# Minibinder design against a Parcubacteria bAvd-like domain-containing protein

Target, a bAvd-like domain-containing protein from the Parcubacteria group: MAHKVCEFYKKIYLISPKIPKKDRFGIYLKIENICLEIINLVITASLETKNNKLPILNSARIKIEVLKRLIRIAYELNIIGKKYIILESDLQEISKMANGWIKYLR

Starting minibinder: QDITVRLKFVSVDDGRFAVVEVRYRPKNKPNEERIGNLILKQQSDGVWRVYATDDSDEDLGLDITLDDAEKLGRKVADGDVSFDAILRRLQ

Folding the sequences together gives this model.
Amino acid sequence: MAHKVCEFYKKIYLISPKIPKKDRFGIYLKIENICLEIINLVITASLETKNNKLPILNSARIKIEVLKRLIRIAYELNIIGKKYIILESDLQEISKMANGWIKYLR
Amino acid sequence: QDITVRLKFVSVDDGRFAVVEVRYRPKNKPNEERIGNLILKQQSDGVWRVYATDDSDEDLGLDITLDDAEKLGRKVADGDVSFDAILRRLQ
């Protein structure tokens, strides 16, 4: 899971220089920051004891859903083009990984 | 030479999409992994159509089977060219 979120971050990082300054330091900065927060949560959950993993993973799951919404908004505002479908595909896969991990722990 | 072609299905809003992802290392640059993406949109009759690439949102209007799209992924890897470049040569 952590590898997949890091790969996703690299994709959005490489798009950033092509985005106008207004959007780059607005919604796109938020997208980048939430992605880094998800990386932190996933790594933290990997290192925590079993009883402490569920709250951390549920926080990651919620942030993944927020990230899906922000990617869609970026598309609607014409900040990113049709490649948003690639990003949504990646996030759906990441979401399945998070949900599968949560299910295993319950 | 290790070439991976993945076909990923995505439903977004009203649309059904497929993403063909190719991962490869060029023969002359074996230390560099490259990733290419082709986006297909399924039409109402079930036919798949090129919708976008990594490099272009241009609608080329090209119908393509999923099998042929995956074969294009192998041509991207074999030739170390983009999907966009290959598709424009088909026009």

All structures and effects described here come from computational prediction, and none is confirmed by experiment.

## p.Val10His + p.Tyr51Phe

Adding p.Val10His + p.Tyr51Phe to the starting binder should make binding weaker. On the binder's first strand, His10 keeps valine's contact with target Ser89 and adds a hydrogen bond to target Glu88. On the fourth strand, Phe51 still holds target Lys82 but loses target Ile85, while binder Val12 leaves target Tyr84. The lost nonpolar packing may outweigh the polar gains.

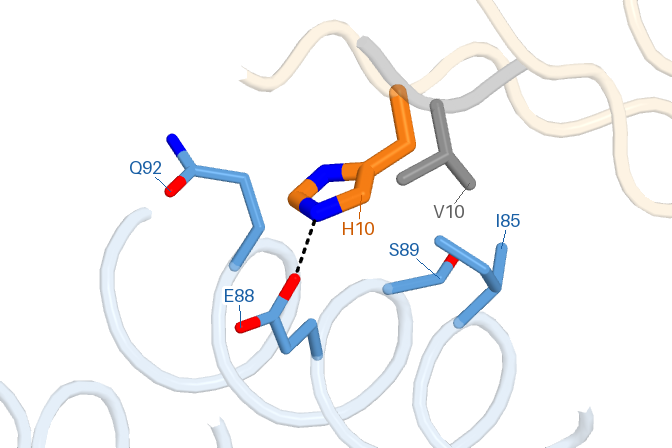
The binder's p.Val10His beside target Ile85, Glu88, Ser89 and Gln92, with the old side chain gray, the new one orange and target residues blue. Here and below, any dashes link polar atoms that lie close in one sampled model; the discussion ignores those that don't recur across predictions.

## p.Arg23Tyr + p.Asp54Glu + p.Asp57Gly

Evaluated against the starting design, p.Arg23Tyr + p.Asp54Glu + p.Asp57Gly is predicted to bind much more weakly. The binder cannot be placed reliably, so only the old contacts offer clues. Binder Arg23 forms a salt bridge with target Glu7, and loop residue Asp57 hydrogen-bonds to target Lys82. Removing both seems more consequential than lengthening binder Asp54, which only grazes the target.

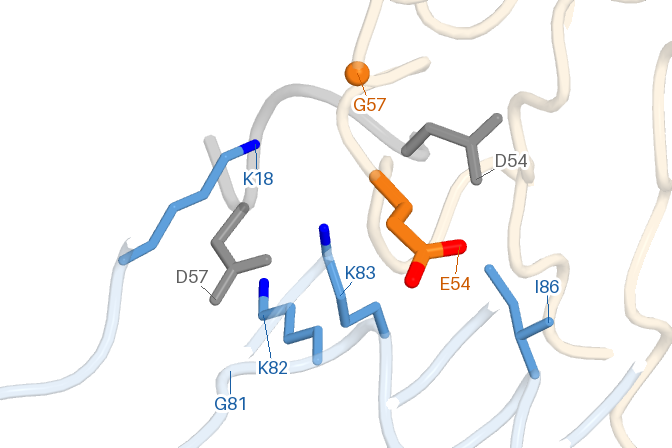
The binder's p.Asp54Glu + p.Asp57Gly, laid onto the earlier pose, near target Lys18, Gly81, Lys82, Lys83 and Ile86.

## p.Val10His + p.Phe17Pro

Under p.Val10His + p.Phe17Pro, predicted binding is far worse, with no dependable binding mode. Binder Phe17, on the second strand, normally rests against target Ile85. Proline removes that ring and a backbone NH that strands use for pairing. Since His10 allows a defined complex in its earlier pairing, proline is the likelier cause.

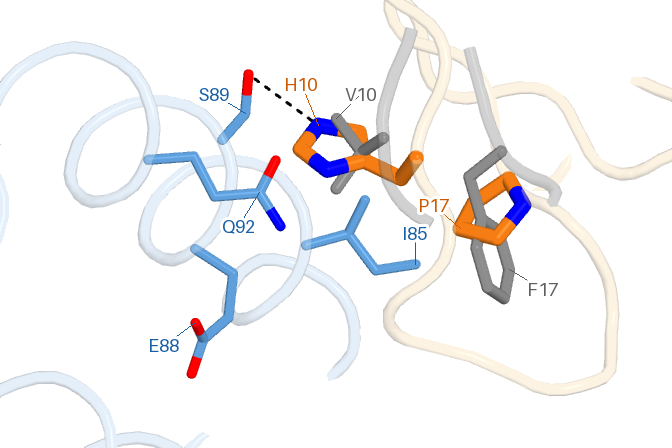
The binder's p.Val10His + p.Phe17Pro with target Ile85, Glu88, Ser89 and Gln92.

## p.Arg6Glu + p.Val12Ala + p.Tyr51Arg

With p.Arg6Glu + p.Val12Ala + p.Tyr51Arg, modelled binding goes down sharply. Binder Glu6 turns a salt bridge with target Glu93 into a like-charge encounter, and binder Arg51 puts positive charge beside target Lys82. Binder Ala12 is too short to keep valine's packing against target Tyr84 and Glu88. Any of the three could contribute.

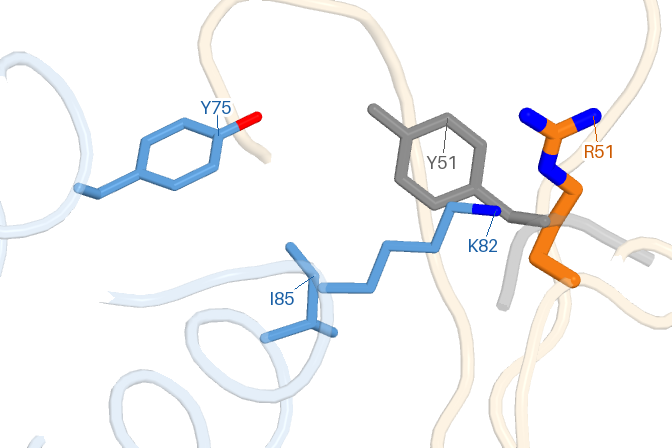
The binder's p.Tyr51Arg near target Tyr75, Lys82 and Ile85.

## p.Arg6His + p.Asp13Tyr + p.Asp57Gly

The predicted outcome for p.Arg6His + p.Asp13Tyr + p.Asp57Gly, compared with the starting design, is a loss. Binder His6 and Gly57 make no lasting contact, giving up the links to target Glu93 and Lys82. In a binder loop, Tyr13 trades aspartate's salt bridge with target Arg72 for packing against it and a hydrogen bond to target Glu76, apparently too little to compensate.

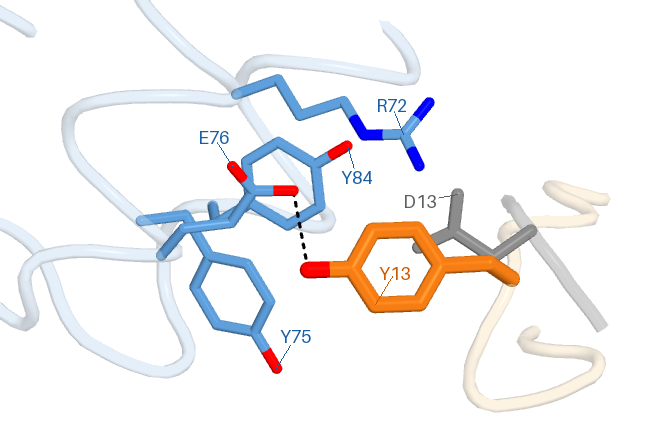
The binder's p.Asp13Tyr among target Arg72, Tyr75, Glu76 and Tyr84.

## p.Val12Leu + p.Phe17Tyr + p.Ala52Glu

Adding p.Val12Leu + p.Phe17Tyr + p.Ala52Glu should make binding much weaker. Binder Leu12 keeps target Tyr84 but loses Glu88, and binder Tyr17 still meets target Ile85. Binder Glu52 lies against target Lys82 without forming a salt bridge, while binder Tyr51 and Asp57 lose hydrogen bonds to that lysine. A larger residue at 52 may crowd this site.

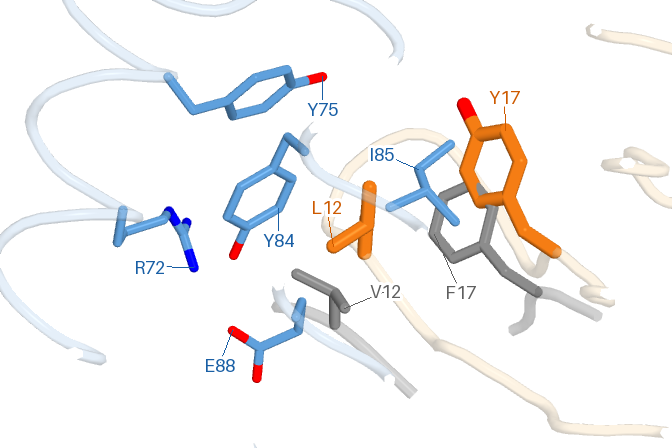
The binder's p.Val12Leu + p.Phe17Tyr with target Arg72, Tyr75, Tyr84, Ile85 and Glu88.

## p.Ser11Asn + p.Asn37Ser + p.Thr65Ser

Evaluated next, p.Ser11Asn + p.Asn37Ser + p.Thr65Ser is expected to bind about as strongly as the starting design. Binder Ser37, on the third strand, meets target Ile86 as asparagine does. Binder position 11 only brushes target Gln92 either way, and 65 stays out of contact. The starting design remains the best design so far.

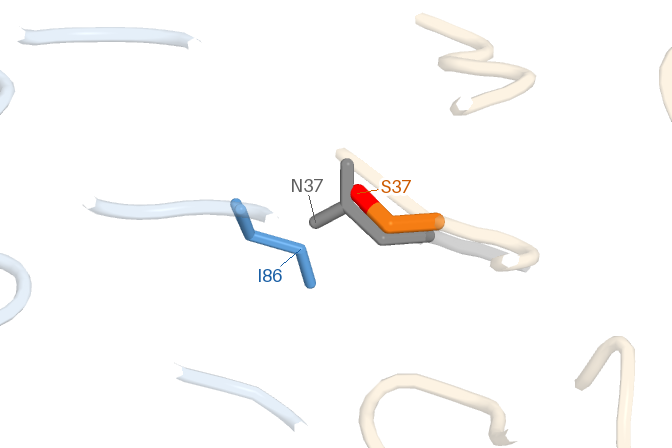
The binder's p.Asn37Ser beside target Ile86.

## p.Asn37Ser + p.Ala52Gly + p.Thr65Ser

Under p.Asn37Ser + p.Ala52Gly + p.Thr65Ser, predicted binding is better. Binder Gly52 has little contact with target Lys82, where alanine packs against it. Target Ile85 gains binder Val12 and Val19 as partners, though it loses Tyr51. Both serines also appear in the neutral variant above, which suggests, without isolating it, that glycine lets the sheet settle better. This becomes the best design so far, and all three mutations carry forward.

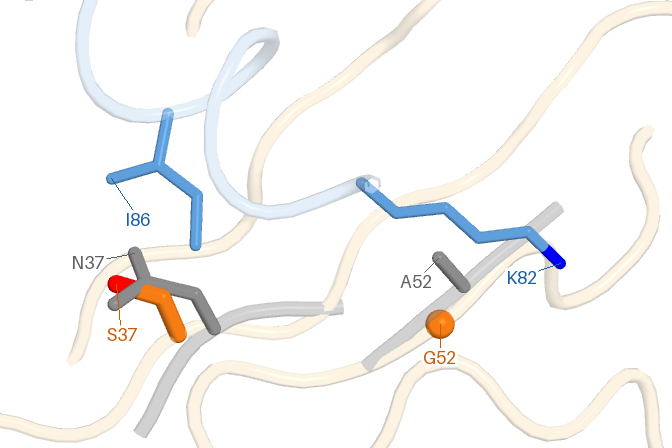
The binder's p.Asn37Ser + p.Ala52Gly with target Lys82 and Ile86.

## p.Asp13Asn + p.Val19Ala + p.Thr53Arg

With p.Asp13Asn + p.Val19Ala + p.Thr53Arg, modelled binding falls far below the best design so far. Neutral Asn13 on the binder loses the salt bridge to target Arg72. Binder Ala19 reaches target Ile86 but, unlike valine, not Ile85. Binder Arg53 loses threonine's faint contact with target Lys83. New salt bridges from binder Asp55 to target Lys18 and Lys83 do not appear to offset these losses.

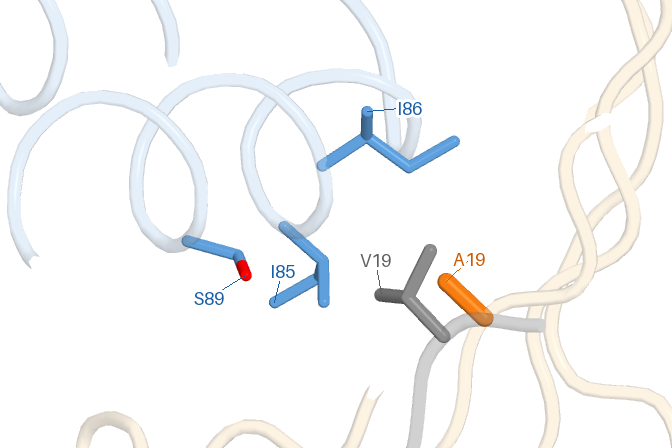
The binder's p.Val19Ala near target Ile85, Ile86 and Ser89.

## p.Lys8Tyr + p.Glu21Lys + p.Gly52Lys

The predicted outcome for p.Lys8Tyr + p.Glu21Lys + p.Gly52Lys, relative to the best design so far, is a large loss. Binder Tyr8 replaces salt bridges to target Asp90 and Glu93 with packing on target Ser89, Gln92 and Glu93. Binder Lys21 pairs with target Asp90, trading away glutamate's bridge to target Lys11, and binder Lys52 finds no partner. The binder also shifts, separating its Val12 from target Ile85 and its Val19 from target Ile86, which may cost more than the new contacts return.

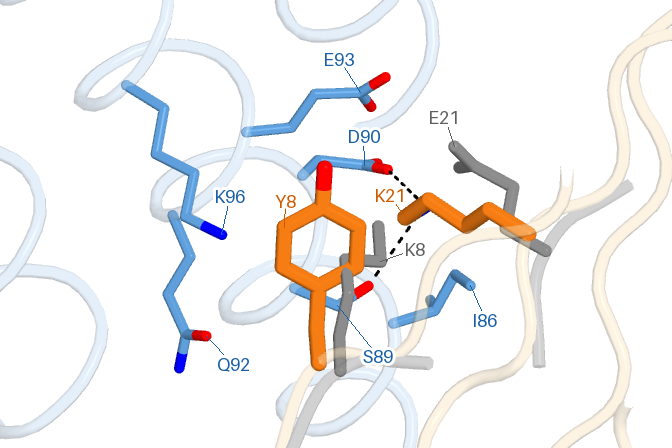
The binder's p.Lys8Tyr + p.Glu21Lys, with the old binder laid onto the new pose, near target Ile86, Ser89, Asp90, Gln92, Glu93 and Lys96.

## p.Phe9Ser + p.Phe17Thr + p.Tyr51Asp

Adding p.Phe9Ser + p.Phe17Thr + p.Tyr51Asp should weaken binding greatly. No reliable complex emerges. The binder loses the rings that lie against target Ile85 (Phe17) and Lys82 (Tyr51). Binder Phe9 hardly reaches the target, but replacing it could disturb the binder's own fold.

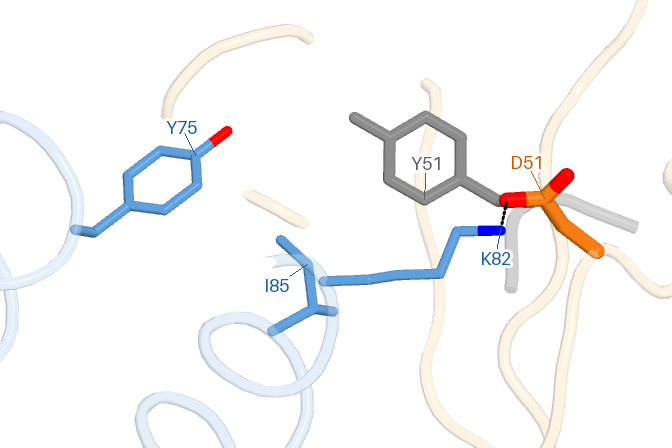
The binder's p.Tyr51Asp with target Tyr75, Lys82 and Ile85.

## p.Arg6Asn + p.Asp13Tyr + p.Ile39Trp

Evaluated against the best design so far, p.Arg6Asn + p.Asp13Tyr + p.Ile39Trp is predicted to bind much more weakly. Binder Asn6 and Tyr13 give up the salt bridges to target Glu93 and Arg72, with the tyrosine resting on target Glu76. Binder Trp39 gains target Lys83 but loses Ile85, and binder Val12 and Val19 lose their packing on the target isoleucines. The bulky indole may prop the surfaces apart.

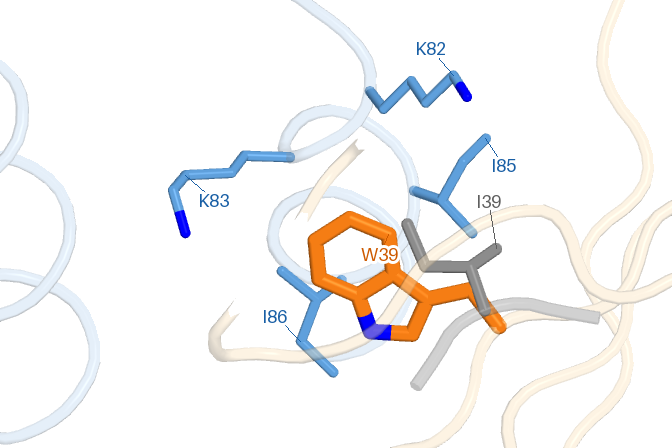
The binder's p.Ile39Trp among target Lys82, Lys83, Ile85 and Ile86.

## p.Arg6Lys + p.Phe17Asn + p.Glu58Arg

Under p.Arg6Lys + p.Phe17Asn + p.Glu58Arg, predicted binding is far worse, and the binder's placement is uncertain. Binder Lys6 preserves the charge that faces target Glu93. Binder Asn17, however, offers target Ile85 a polar amide in place of a ring, and binder Arg58 brings positive charge to a loop near target Lys82. These two are the more plausible causes.

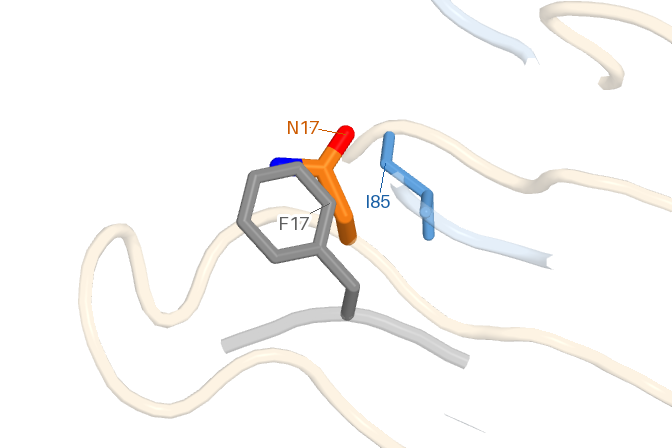
The binder's p.Phe17Asn beside target Ile85.

## p.Phe17Leu + p.Ile39Arg + p.Glu58Gln

With p.Phe17Leu + p.Ile39Arg + p.Glu58Gln, modelled binding drops steeply, again without a trustworthy complex. Binder Arg39 puts a charge where isoleucine covers target Lys82, Ile85 and Ile86, a poor chemical match. Binder Leu17 stays hydrophobic and Gln58 is peripheral, so this variant cannot show whether leucine alone would be tolerated.

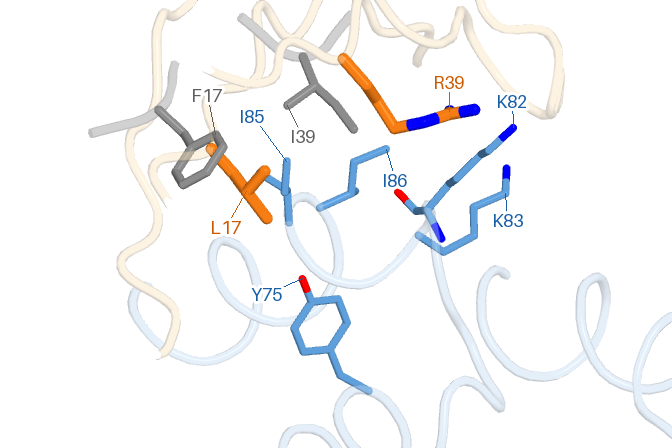
The binder's p.Ile39Arg + p.Phe17Leu with target Tyr75, Lys82, Lys83, Ile85 and Ile86.

## p.Asp13Tyr + p.Arg23Lys + p.Ser37Met

The predicted outcome for p.Asp13Tyr + p.Arg23Lys + p.Ser37Met, against the best design so far, is a large loss. Binder Tyr13 and Lys23 make no stable contact, removing the salt bridges to target Arg72 and Glu7. Positive charge alone may therefore be insufficient at 23. Binder Met37 keeps target Ile86 and reaches Lys11, but binder Val19 slips off target Ile85.

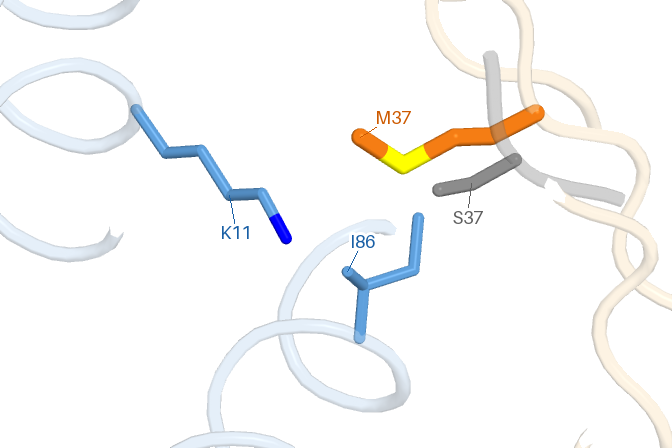
The binder's p.Ser37Met near target Lys11 and Ile86.

## p.Asp14Glu + p.Ala85Val

Adding p.Asp14Glu + p.Ala85Val should make binding tighter. Binder Asp14 has no lasting contact, whereas the longer Glu14 forms a salt bridge with target Arg72 and lies against target Tyr75. Binder position 85, in its second helix, stays off the interface. Glu14 is thus the likelier contributor, and the gain comes despite binder Val12 and Val19 leaving target Ile85. Both mutations carry forward into the new best design so far.

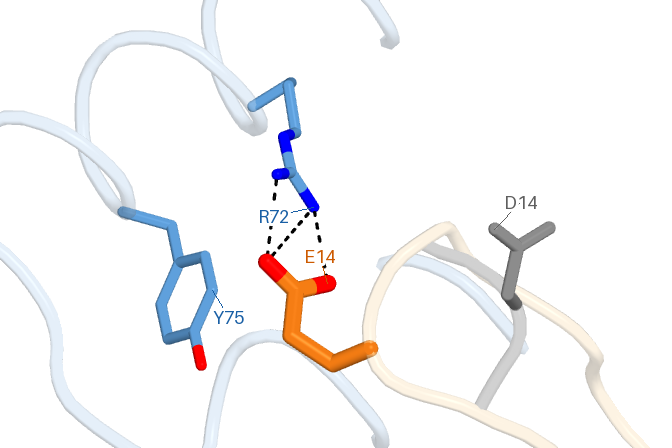
The binder's p.Asp14Glu, with the old binder laid onto the new pose, beside target Arg72 and Tyr75.

## p.Lys8Leu + p.Asp13Pro + p.Ala18Val

Evaluated against the best design so far, p.Lys8Leu + p.Asp13Pro + p.Ala18Val is predicted to bind more strongly. Binder Leu8 gives up salt bridges to target Asp90 and Glu93 but removes a positive charge near target Lys4. Binder Pro13 packs against target Arg72 instead of pairing with it, perhaps affordable now that Glu14 supplies the charge, and may stiffen the loop.

Binder position 18 stays out of contact. Elsewhere, binder Val19 regains target Ile85 and binder Tyr51 hydrogen-bonds to target Tyr75. No single mutation can be credited, and all three are kept.

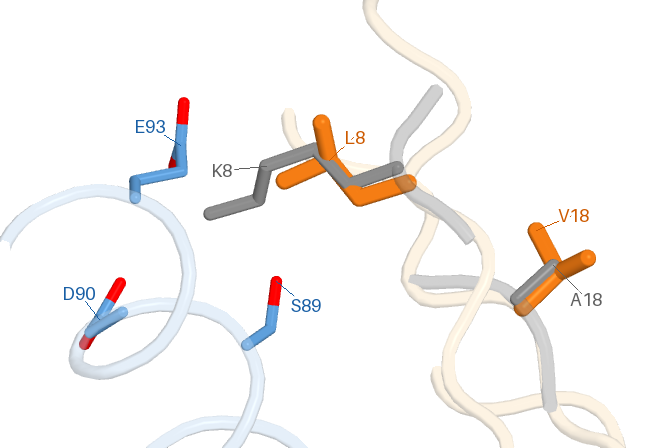
The binder's p.Lys8Leu + p.Ala18Val with target Ser89, Asp90 and Glu93.

## Final design

The best design overall carries p.Lys8Leu + p.Asp13Pro + p.Asp14Glu + p.Ala18Val + p.Asn37Ser + p.Ala52Gly + p.Thr65Ser + p.Ala85Val. It is predicted to bind far better than the starting design, with a confidently modelled interface.

Final sequence: QDITVRLLFVSVPEGRFVVVEVRYRPKNKPNEERIGSLILKQQSDGVWRVYGTDDSDEDLGLDISLDDAEKLGRKVADGDVSFDVILRRLQ

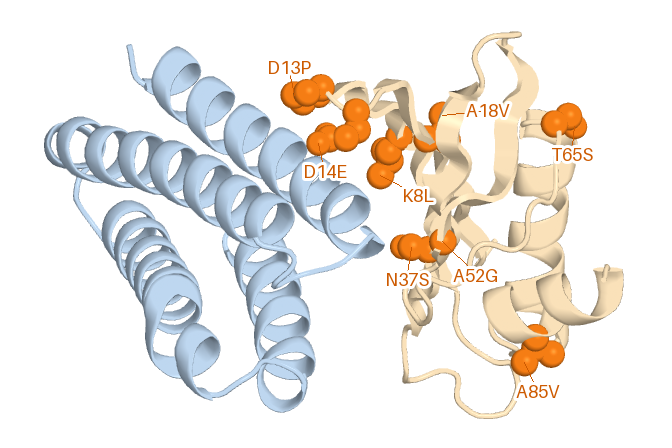
The whole final complex, with the target pale blue, the binder pale orange and side chains that differ from the start as orange spheres.

## What the predictions favor against this target

Every variant combines mutations, so these preferences are inferred. The predictions favor a closely fitting nonpolar sheet over the target's helical surface. Binder Phe17, Val19 and Ile39 cover target Ile85 and Ile86, Val12 meets target Tyr84, and Val10 meets target Glu88 and Ser89. Small residues suit binder positions 37 and 52.

Around this patch, the predictions favor binder Tyr51 and Asp57 holding target Lys82, and arginines at binder positions 6 and 23 pairing with target Glu93 and Glu7. Target Arg72 appears to want an acidic partner, supplied by binder Glu14 with Pro13 packed alongside. The salt bridges from binder Lys8 seem dispensable.

The changes to avoid are those recurring in variants with weaker predicted binding: replacing binder Phe17, Tyr51, Asp57 or either arginine, putting bulk or charge at 39 or 52, and leaving target Arg72 without an acidic partner. New polar contacts seldom appear to repay lost packing on the two target isoleucines.